# Tuning a nanobody against a DUF4926 domain

The target was a DUF4926 domain-containing protein from Chitinophagales, possibly just one domain of the full protein. The site was a largely hydrophobic stretch of β-strands, with an adjoining loop that presented a tyrosine, a proline and a lysine. All structures and outcomes here were computed, so read every effect on binding as a prediction.

Target sequence: MYLYYSLPNMIKALERVYLLEDLTGTAFVKGDVGTVVAVYPNQKGYEVEFFALDGTSLGVETVLAHQVQSANGIKKVLHIDIAA

Starting nanobody: QVQLVESGGGLVQAGGSLRLSCGASGTTEVFDSMGWYRQASGKQRELVASILIDGITNYADSVKGRFTISRDNAKNTVYLQMNSLKPEDTAVYYCKATNLDDTEIIDYWGQGTQVTVSS

Computed backbone of the complex, before any changes:
Amino acid sequence: MYLYYSLPNMIKALERVYLLEDLTGTAFVKGDVGTVVAVYPNQKGYEVEFFALDGTSLGVETVLAHQVQSANGIKKVLHIDIAA
Amino acid sequence: QVQLVESGGGLVQAGGSLRLSCGASGTTEVFDSMGWYRQASGKQRELVASILIDGITNYADSVKGRFTISRDNAKNTVYLQMNSLKPEDTAVYYCKATNLDDTEIIDYWGQGTQVTVSS
């Protein structure tokens, strides 16, 4: 089994991220995918744009750094679960 | 205790310009972000533009190329320069300021200023 640590939280603008928890007061929930449109100094948070399946923007929300993770580095987790 | 006060709204003909200002009182803290939202009658409030403390901006597609957001951190003030105004821009414009704490996001809202664009 590949030992998988959380990647450093070095998320950049235009990177795909997913929510690690629901965003209280919004329609967005854990697992929703968005695109980072801005990075706050010192990586303390992000502006994230969410999209419907048809590409329509659903809006931009502010998130704290711990509320998201990069979608780019975790696709292998799904394959590991399937193989086990 | 924190108060945001918008100014610069009004009535303007299509093709005209307005400059909105929003000043903060009750704090000396420089906000992590400031921005403008608008709400037209019968519609949901939408983001128009935002600007982070380091000057990174984001704009709604409907205003790109016509509106410019800027901020003066020393005055704790955000501005929206609105050019080539259209009747579709008619709305109440709200100032928003946001701080990120260790574990929470704290938003402050102004009471809004009316912008009316006549044909």

Numbering runs sequentially along each chain and follows no antibody scheme. In the starting model, the nanobody's CDR1 and CDR2 gathered around target Tyr40 and Pro41, framework Leu47 rested on target Val60, and CDR3 lay across target Thr62, Val63 and Leu64. Every mutation was on the nanobody, and each mutant was built from and compared with the reference, meaning the best design up to that point.

## CDR2 and CDR3 around target Tyr40

Binding-wise, the L52R/D54E/L100I/D101N mutant was predicted to be severely impaired. In CDR2, Leu52 had lain against target Ala38 and Tyr40, and Asp54 against Pro41. In CDR3, Leu100 had sat among target Tyr40, Lys44, Thr62 and Leu64, while Asp101 only grazed Leu64. The mutant could not be placed reliably on the target. Either a new charge at 52 or altered branching at 100 could have spoiled the packing, but the mutations could not be separated.

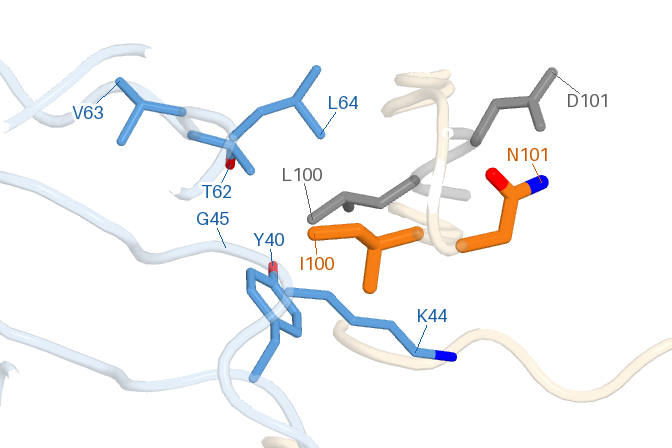
L100I and D101N near target Tyr40, Lys44, Thr62 and Leu64, with old side chains in gray, new ones in orange and target residues in blue. Throughout, dashed lines are the polar contacts of just the one model drawn; some don't hold up in repeat predictions, and the text doesn't count them.

With L100E alone, the reference was expected to remain by far the better binder. No dependable binding arrangement emerged. Leucine had supplied a nonpolar surface between the target's Tyr40 ring and Leu64, and a carboxylate there would probably lose water without adequate compensation, even with target Lys44 nearby.

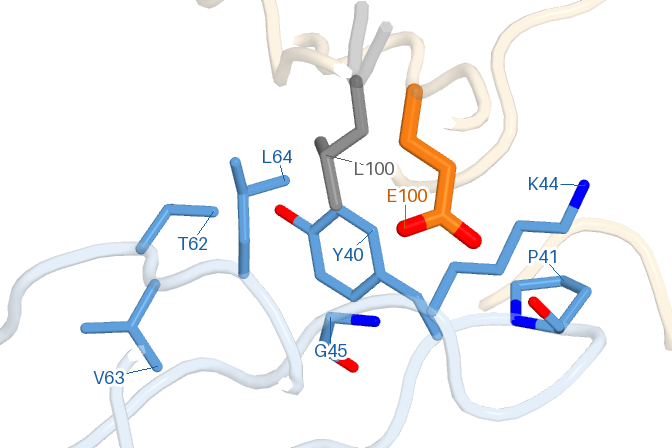
L100E shown with target Tyr40, Lys44, Thr62 and Leu64.

Benchmarked against the reference, the D107P mutant ranked about equally for predicted binding. Neither aspartate nor proline at this late CDR3 position made lasting contact with the target, which may be why losing a charge and restricting the backbone mattered so little. The reference was retained.

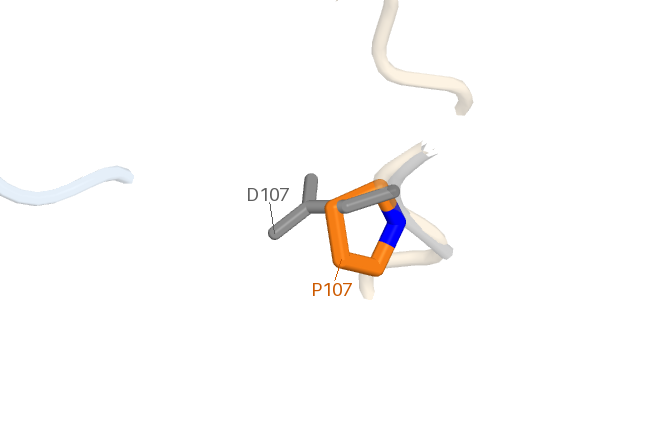
D107P, with no target residue close enough to be drawn.

The L52G/D101L pair left the modelled hold on the target neither appreciably tighter nor looser. Gly52 gave up leucine's packing on target Ala38 and Tyr40 and merely brushed Pro41, while Leu101 stayed at the fringe of target Leu64. Nanobody Asp32 lost its packing on target Tyr40, and Ser33 its hydrogen bond to it.

In exchange, nanobody Tyr37 hydrogen-bonded to target Glu47, nanobody Gln44 met target Leu58, and nanobody Leu47 moved from target Val60 to Val37. These framework contacts may have offset the losses, but the pair was not kept.

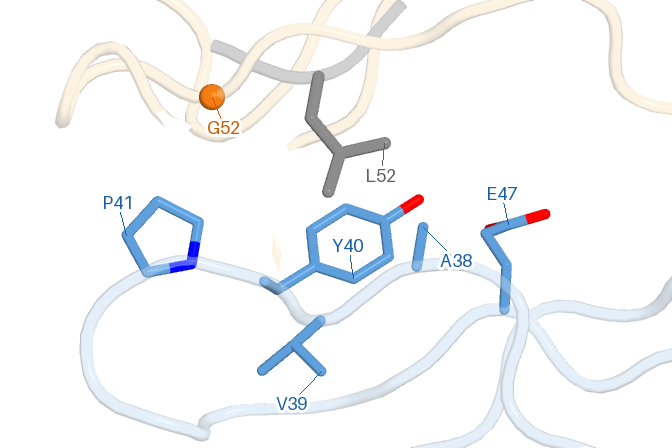
L52G beside target Ala38, Tyr40 and Pro41.

In binding terms, D54Y was predicted to be plainly impaired. Asp54 had rested against target Pro41, and with tyrosine the complex became uncertain. Aromatic rings often stack well on proline, so the likelier problem was too little room, or the loss of an aspartate that helped shape the CDR2 turn.

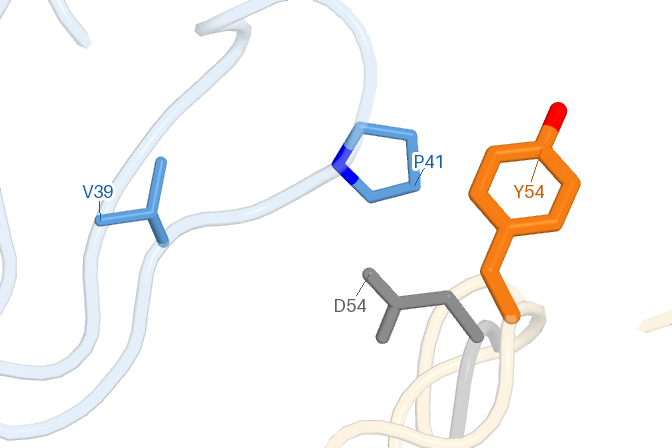
D54Y next to target Val39 and Pro41.

## CDR3 along the target strand, with its CDR1 and CDR2 neighbors

With E104M in place, the reference was expected to be roughly matched as a binder, and it stayed unchanged. Glutamate and methionine both only skimmed target Leu64. Extra hydrophobicity presumably earned little on a side chain that was hardly buried against the target.

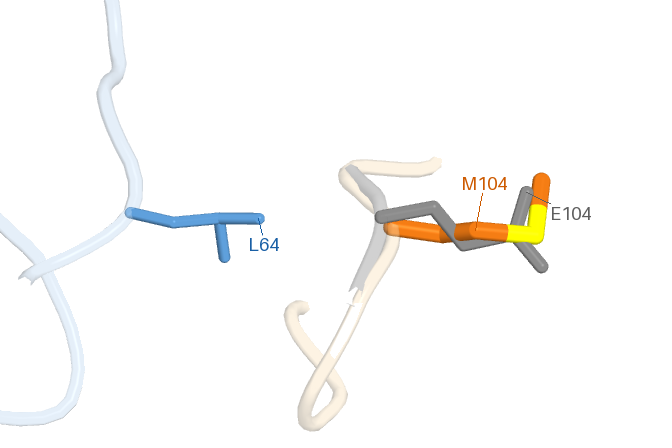
E104M with target Leu64.

Set against the reference, D32F/L100N ranked far lower for predicted binding. Asp32 in CDR1 had packed on target Tyr40 and formed a salt bridge with Lys44, which phenylalanine could not reproduce. Asparagine also put a polar amide where Leu100 had packed. The model settled on no convincing complex, and this pair alone could not show which loss mattered more.

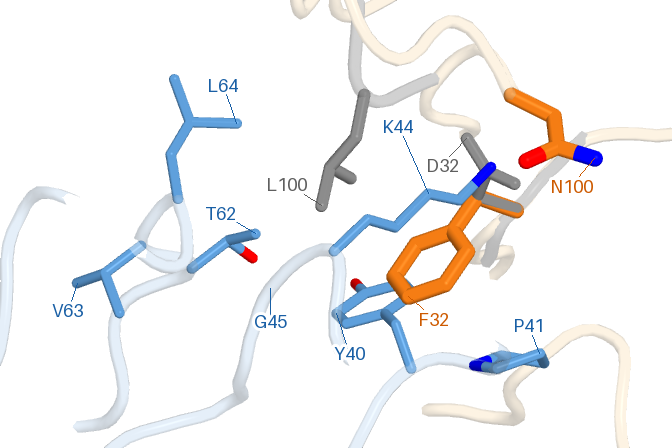
L100N and D32F, with the mutant laid onto the earlier design's pose, near target Tyr40, Pro41, Lys44 and Leu64.

The computed effect of L52V/L100T/D102I/I105T was a much looser hold. The mutations shortened Leu52 over target Ala38 and Tyr40, and put small polar threonines at both Leu100 and Ile105, the latter having covered target Thr62, Val63 and Leu64. Asp102 had been only marginally in touch with Leu64. No trustworthy placement was found, plausibly because so much nonpolar surface disappeared at once.

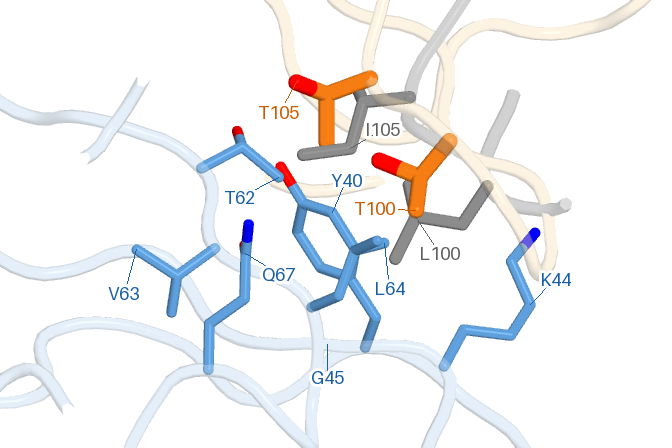
L100T and I105T beside target Tyr40, Thr62, Val63 and Leu64.

Binding-wise, L100N by itself was predicted to be heavily impaired. The contacts with target Tyr40, Lys44, Thr62 and Leu64 gave way to an unresolved arrangement. This mutation was therefore enough for a large loss without D32F. Asparagine is uncharged and branches like leucine, which suggested that the spot needed nonpolar character as well as shape.

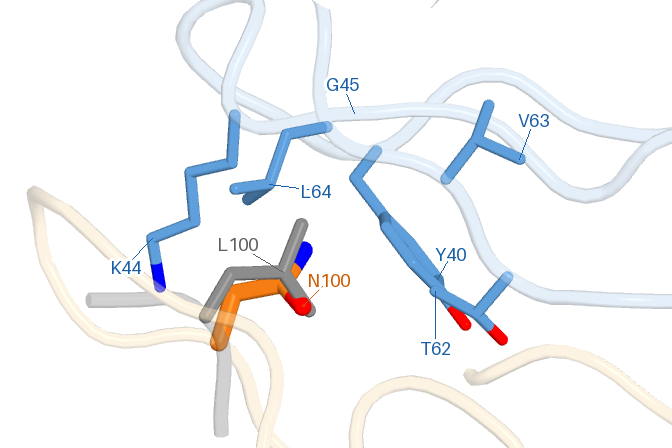
L100N among target Tyr40, Lys44, Thr62 and Leu64.

Had L100D gone ahead, the reference would have been much the stronger predicted binder. Again the nanobody had no well-defined position. Aspartate's short side chain would hold its charge close to the surface leucine had covered, and any attraction to target Lys44 apparently could not pay for that.

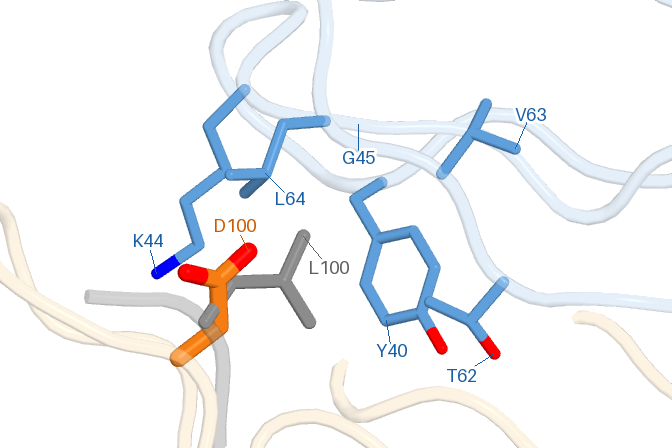
L100D, with the mutant laid onto the earlier design's pose, among target Tyr40, Lys44, Thr62 and Leu64.

Benchmarked against the reference, I56V/T103E/I105V/D107P ranked clearly higher for predicted binding, and all of these mutations were carried forward. Val105 kept the packing on target Thr62 and Leu64 but no longer reached Val63. Position 56 in CDR2 still only grazed target Ala38, position 103 still only grazed Leu64, and Pro107 remained away from the target.

The contacts did not explain the gain. D107P had been neutral alone, and the other mutations were never isolated, so the credit belonged to the set.

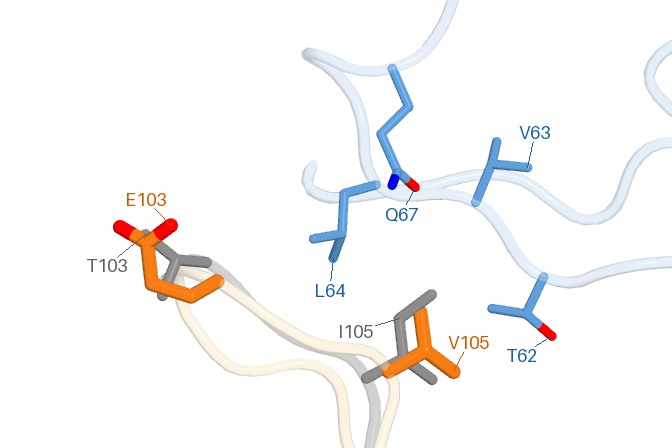
I105V and T103E near target Thr62, Val63 and Leu64.

With L100P/D101E, the modelled hold became far looser than that of the new reference. Asp101 had been peripheral to target Leu64, so suspicion fell mainly on the loss of Leu100. Proline is nonpolar, but it lacks leucine's reach and constrains the backbone, and either could explain why no credible complex was obtained.

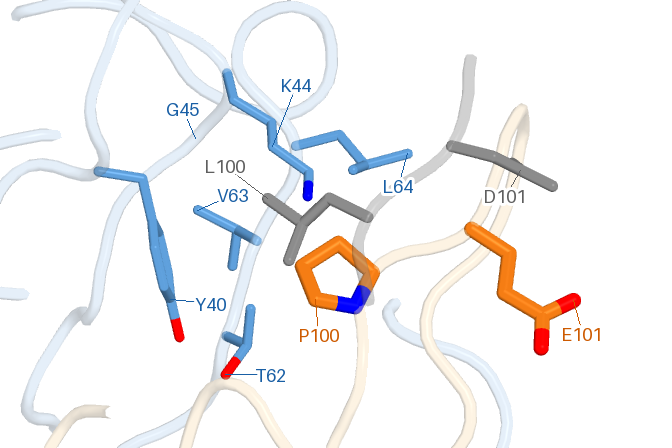
L100P and D101E with target Tyr40, Lys44, Thr62 and Leu64.

## CDR1 and its partners at the target loop

For binding, the D32L/L52A mutant was predicted to be greatly impaired. Leu32 still packed on target Tyr40 but could not form the salt bridge to Lys44. Ala52 lost target Ala38 and scarcely reached Tyr40.

The nanobody also shifted. Its Ser33 left target Tyr40 to hydrogen-bond with Glu47, and its Ile53 came off target Pro41. Nanobody Tyr37 gained packing on target Gly59 and a hydrogen bond to the Val60 backbone, apparently too little to compensate. Because glycine at 52 had been tolerated alongside D101L, the lost salt bridge was a reasonable suspect, though an unproven one.

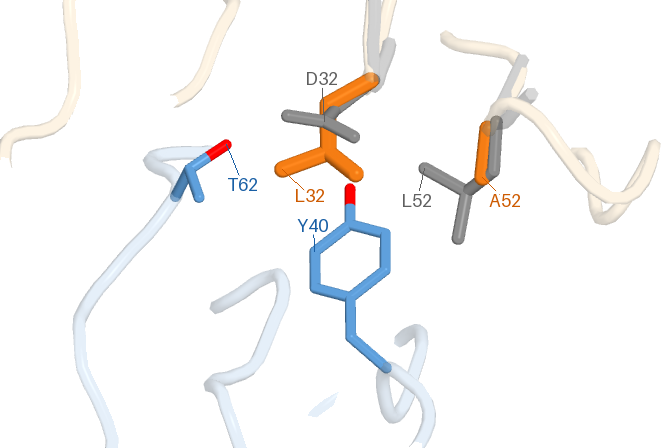
D32L and L52A, with the old binder laid onto the new pose, near target Tyr40 and Thr62.

With S33V/V105P, the reference was expected to stay the better binder by a wide margin. Ser33 had both packed on and hydrogen-bonded to target Tyr40, and valine has no hydroxyl to offer. Proline at 105 may also have distorted the part of CDR3 lying on target Thr62 and Leu64. The mutant's position was too uncertain to tell these possibilities apart.

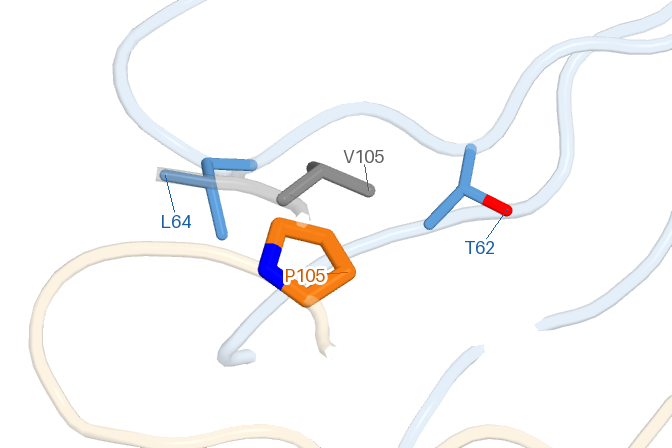
V105P beside target Thr62 and Leu64.

Compared with the reference, V30A/D101T ranked clearly higher for predicted binding and took its place. Position 30 in CDR1 had no persistent target contact before or after, and Thr101 only brushed target Leu64, as aspartate had. Loop shape or the removal of a charge might have contributed, but the contacts offered no explanation.

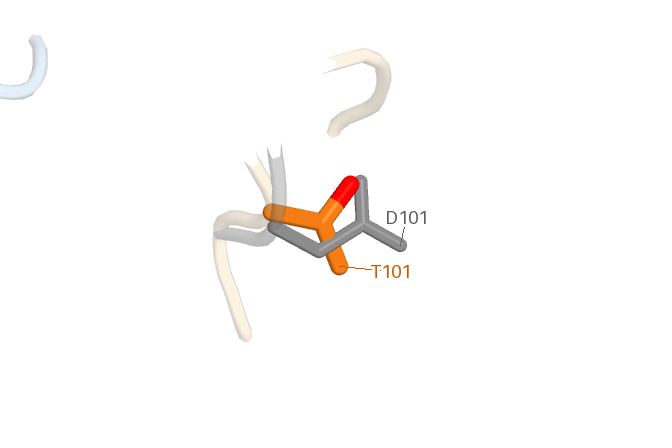
D101T, with no target residue near enough to be drawn.

## CDR3 and CDR2 over the target's strands

The predicted effect of L100Q was a far looser hold. Glutamine had the length to reach toward target Tyr40, Lys44, Thr62 and Leu64, yet no reliable complex resulted. As with asparagine and the acidic residues, a polar tip seemed a poor substitute for leucine's methyl groups.

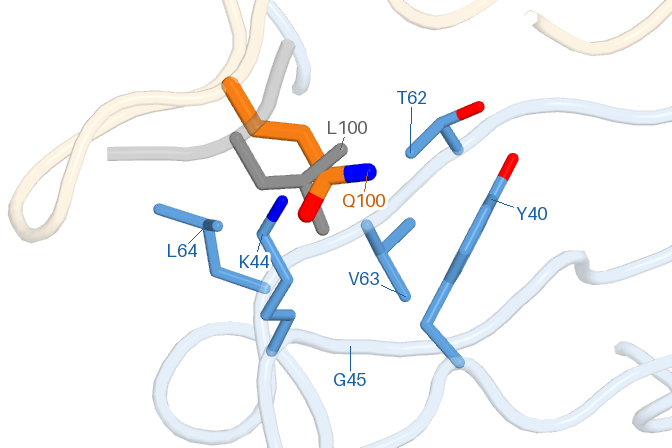
L100Q among target Tyr40, Lys44, Thr62 and Leu64.

Binding-wise, N58I was predicted to be plainly improved, and it was kept. Asn58 in CDR2 had packed only on target Val37, whereas isoleucine covered Val37, Ala38 and Glu47. As a lone mutation it could take the credit. The likely reason was that a branched hydrocarbon suited this mostly nonpolar strand surface better than an amide did.

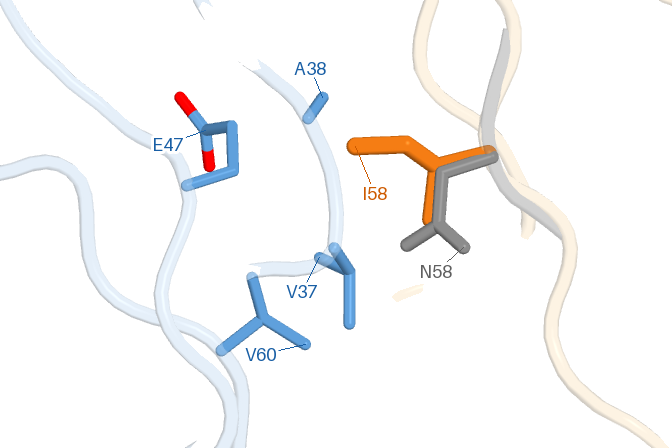
N58I against target Val37, Ala38 and Glu47.

## What this target wants from a binder

The best design overall carried V30A/I56V/N58I/D101T/T103E/I105V/D107P. It was predicted to bind far better than the starting nanobody, and its interface was modelled with confidence.

Final nanobody: QVQLVESGGGLVQAGGSLRLSCGASGTTEAFDSMGWYRQASGKQRELVASILIDGVTIYADSVKGRFTISRDNAKNTVYLQMNSLKPEDTAVYYCKATNLTDEEVIPYWGQGTQVTVSS

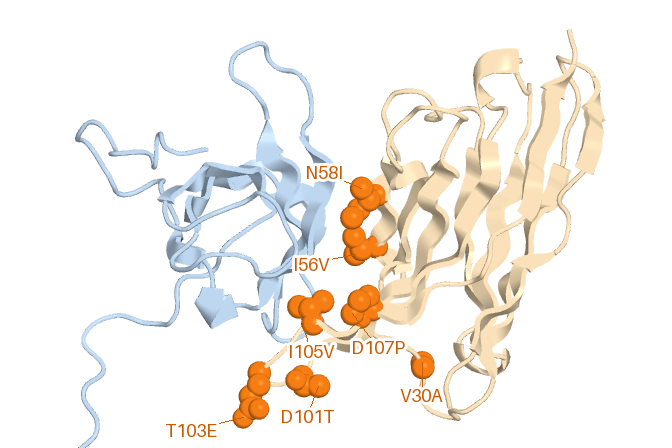
The whole final complex, with the target in pale blue, the nanobody in pale orange and side chains that differ from the start as orange spheres.

Above all, the predictions favored leucine at nanobody position 100, set among target Tyr40, Lys44, Thr62 and Leu64. Acidic and amide side chains each caused large predicted losses on their own. Isoleucine, threonine and proline also fared badly, although only in company with other mutations. On either side, the models favored branched hydrophobic residues: isoleucine at 58 over target Val37 and Ala38, and valine or isoleucine at 105 over target Thr62 and Leu64. Framework Leu47 on target Val60 was never mutated.

At the target loop, the favored designs kept nanobody Asp32 for its salt bridge to Lys44 and Ser33 for its hydrogen bond to Tyr40, though neither was tested alone. They also kept Leu52 against target Ala38 and Tyr40, and Ile53 and Asp54 against target Pro41. Position 52 showed some flexibility when other contacts rearranged.

The predictions argued against polarity at 100, a bulky tyrosine at 54 and, more tentatively, removing the polar CDR1 contacts. Peripheral nanobody positions such as 30, 56, 101, 103, 104 and 107 accepted changes, making them the safer places to explore while the central packing stays intact.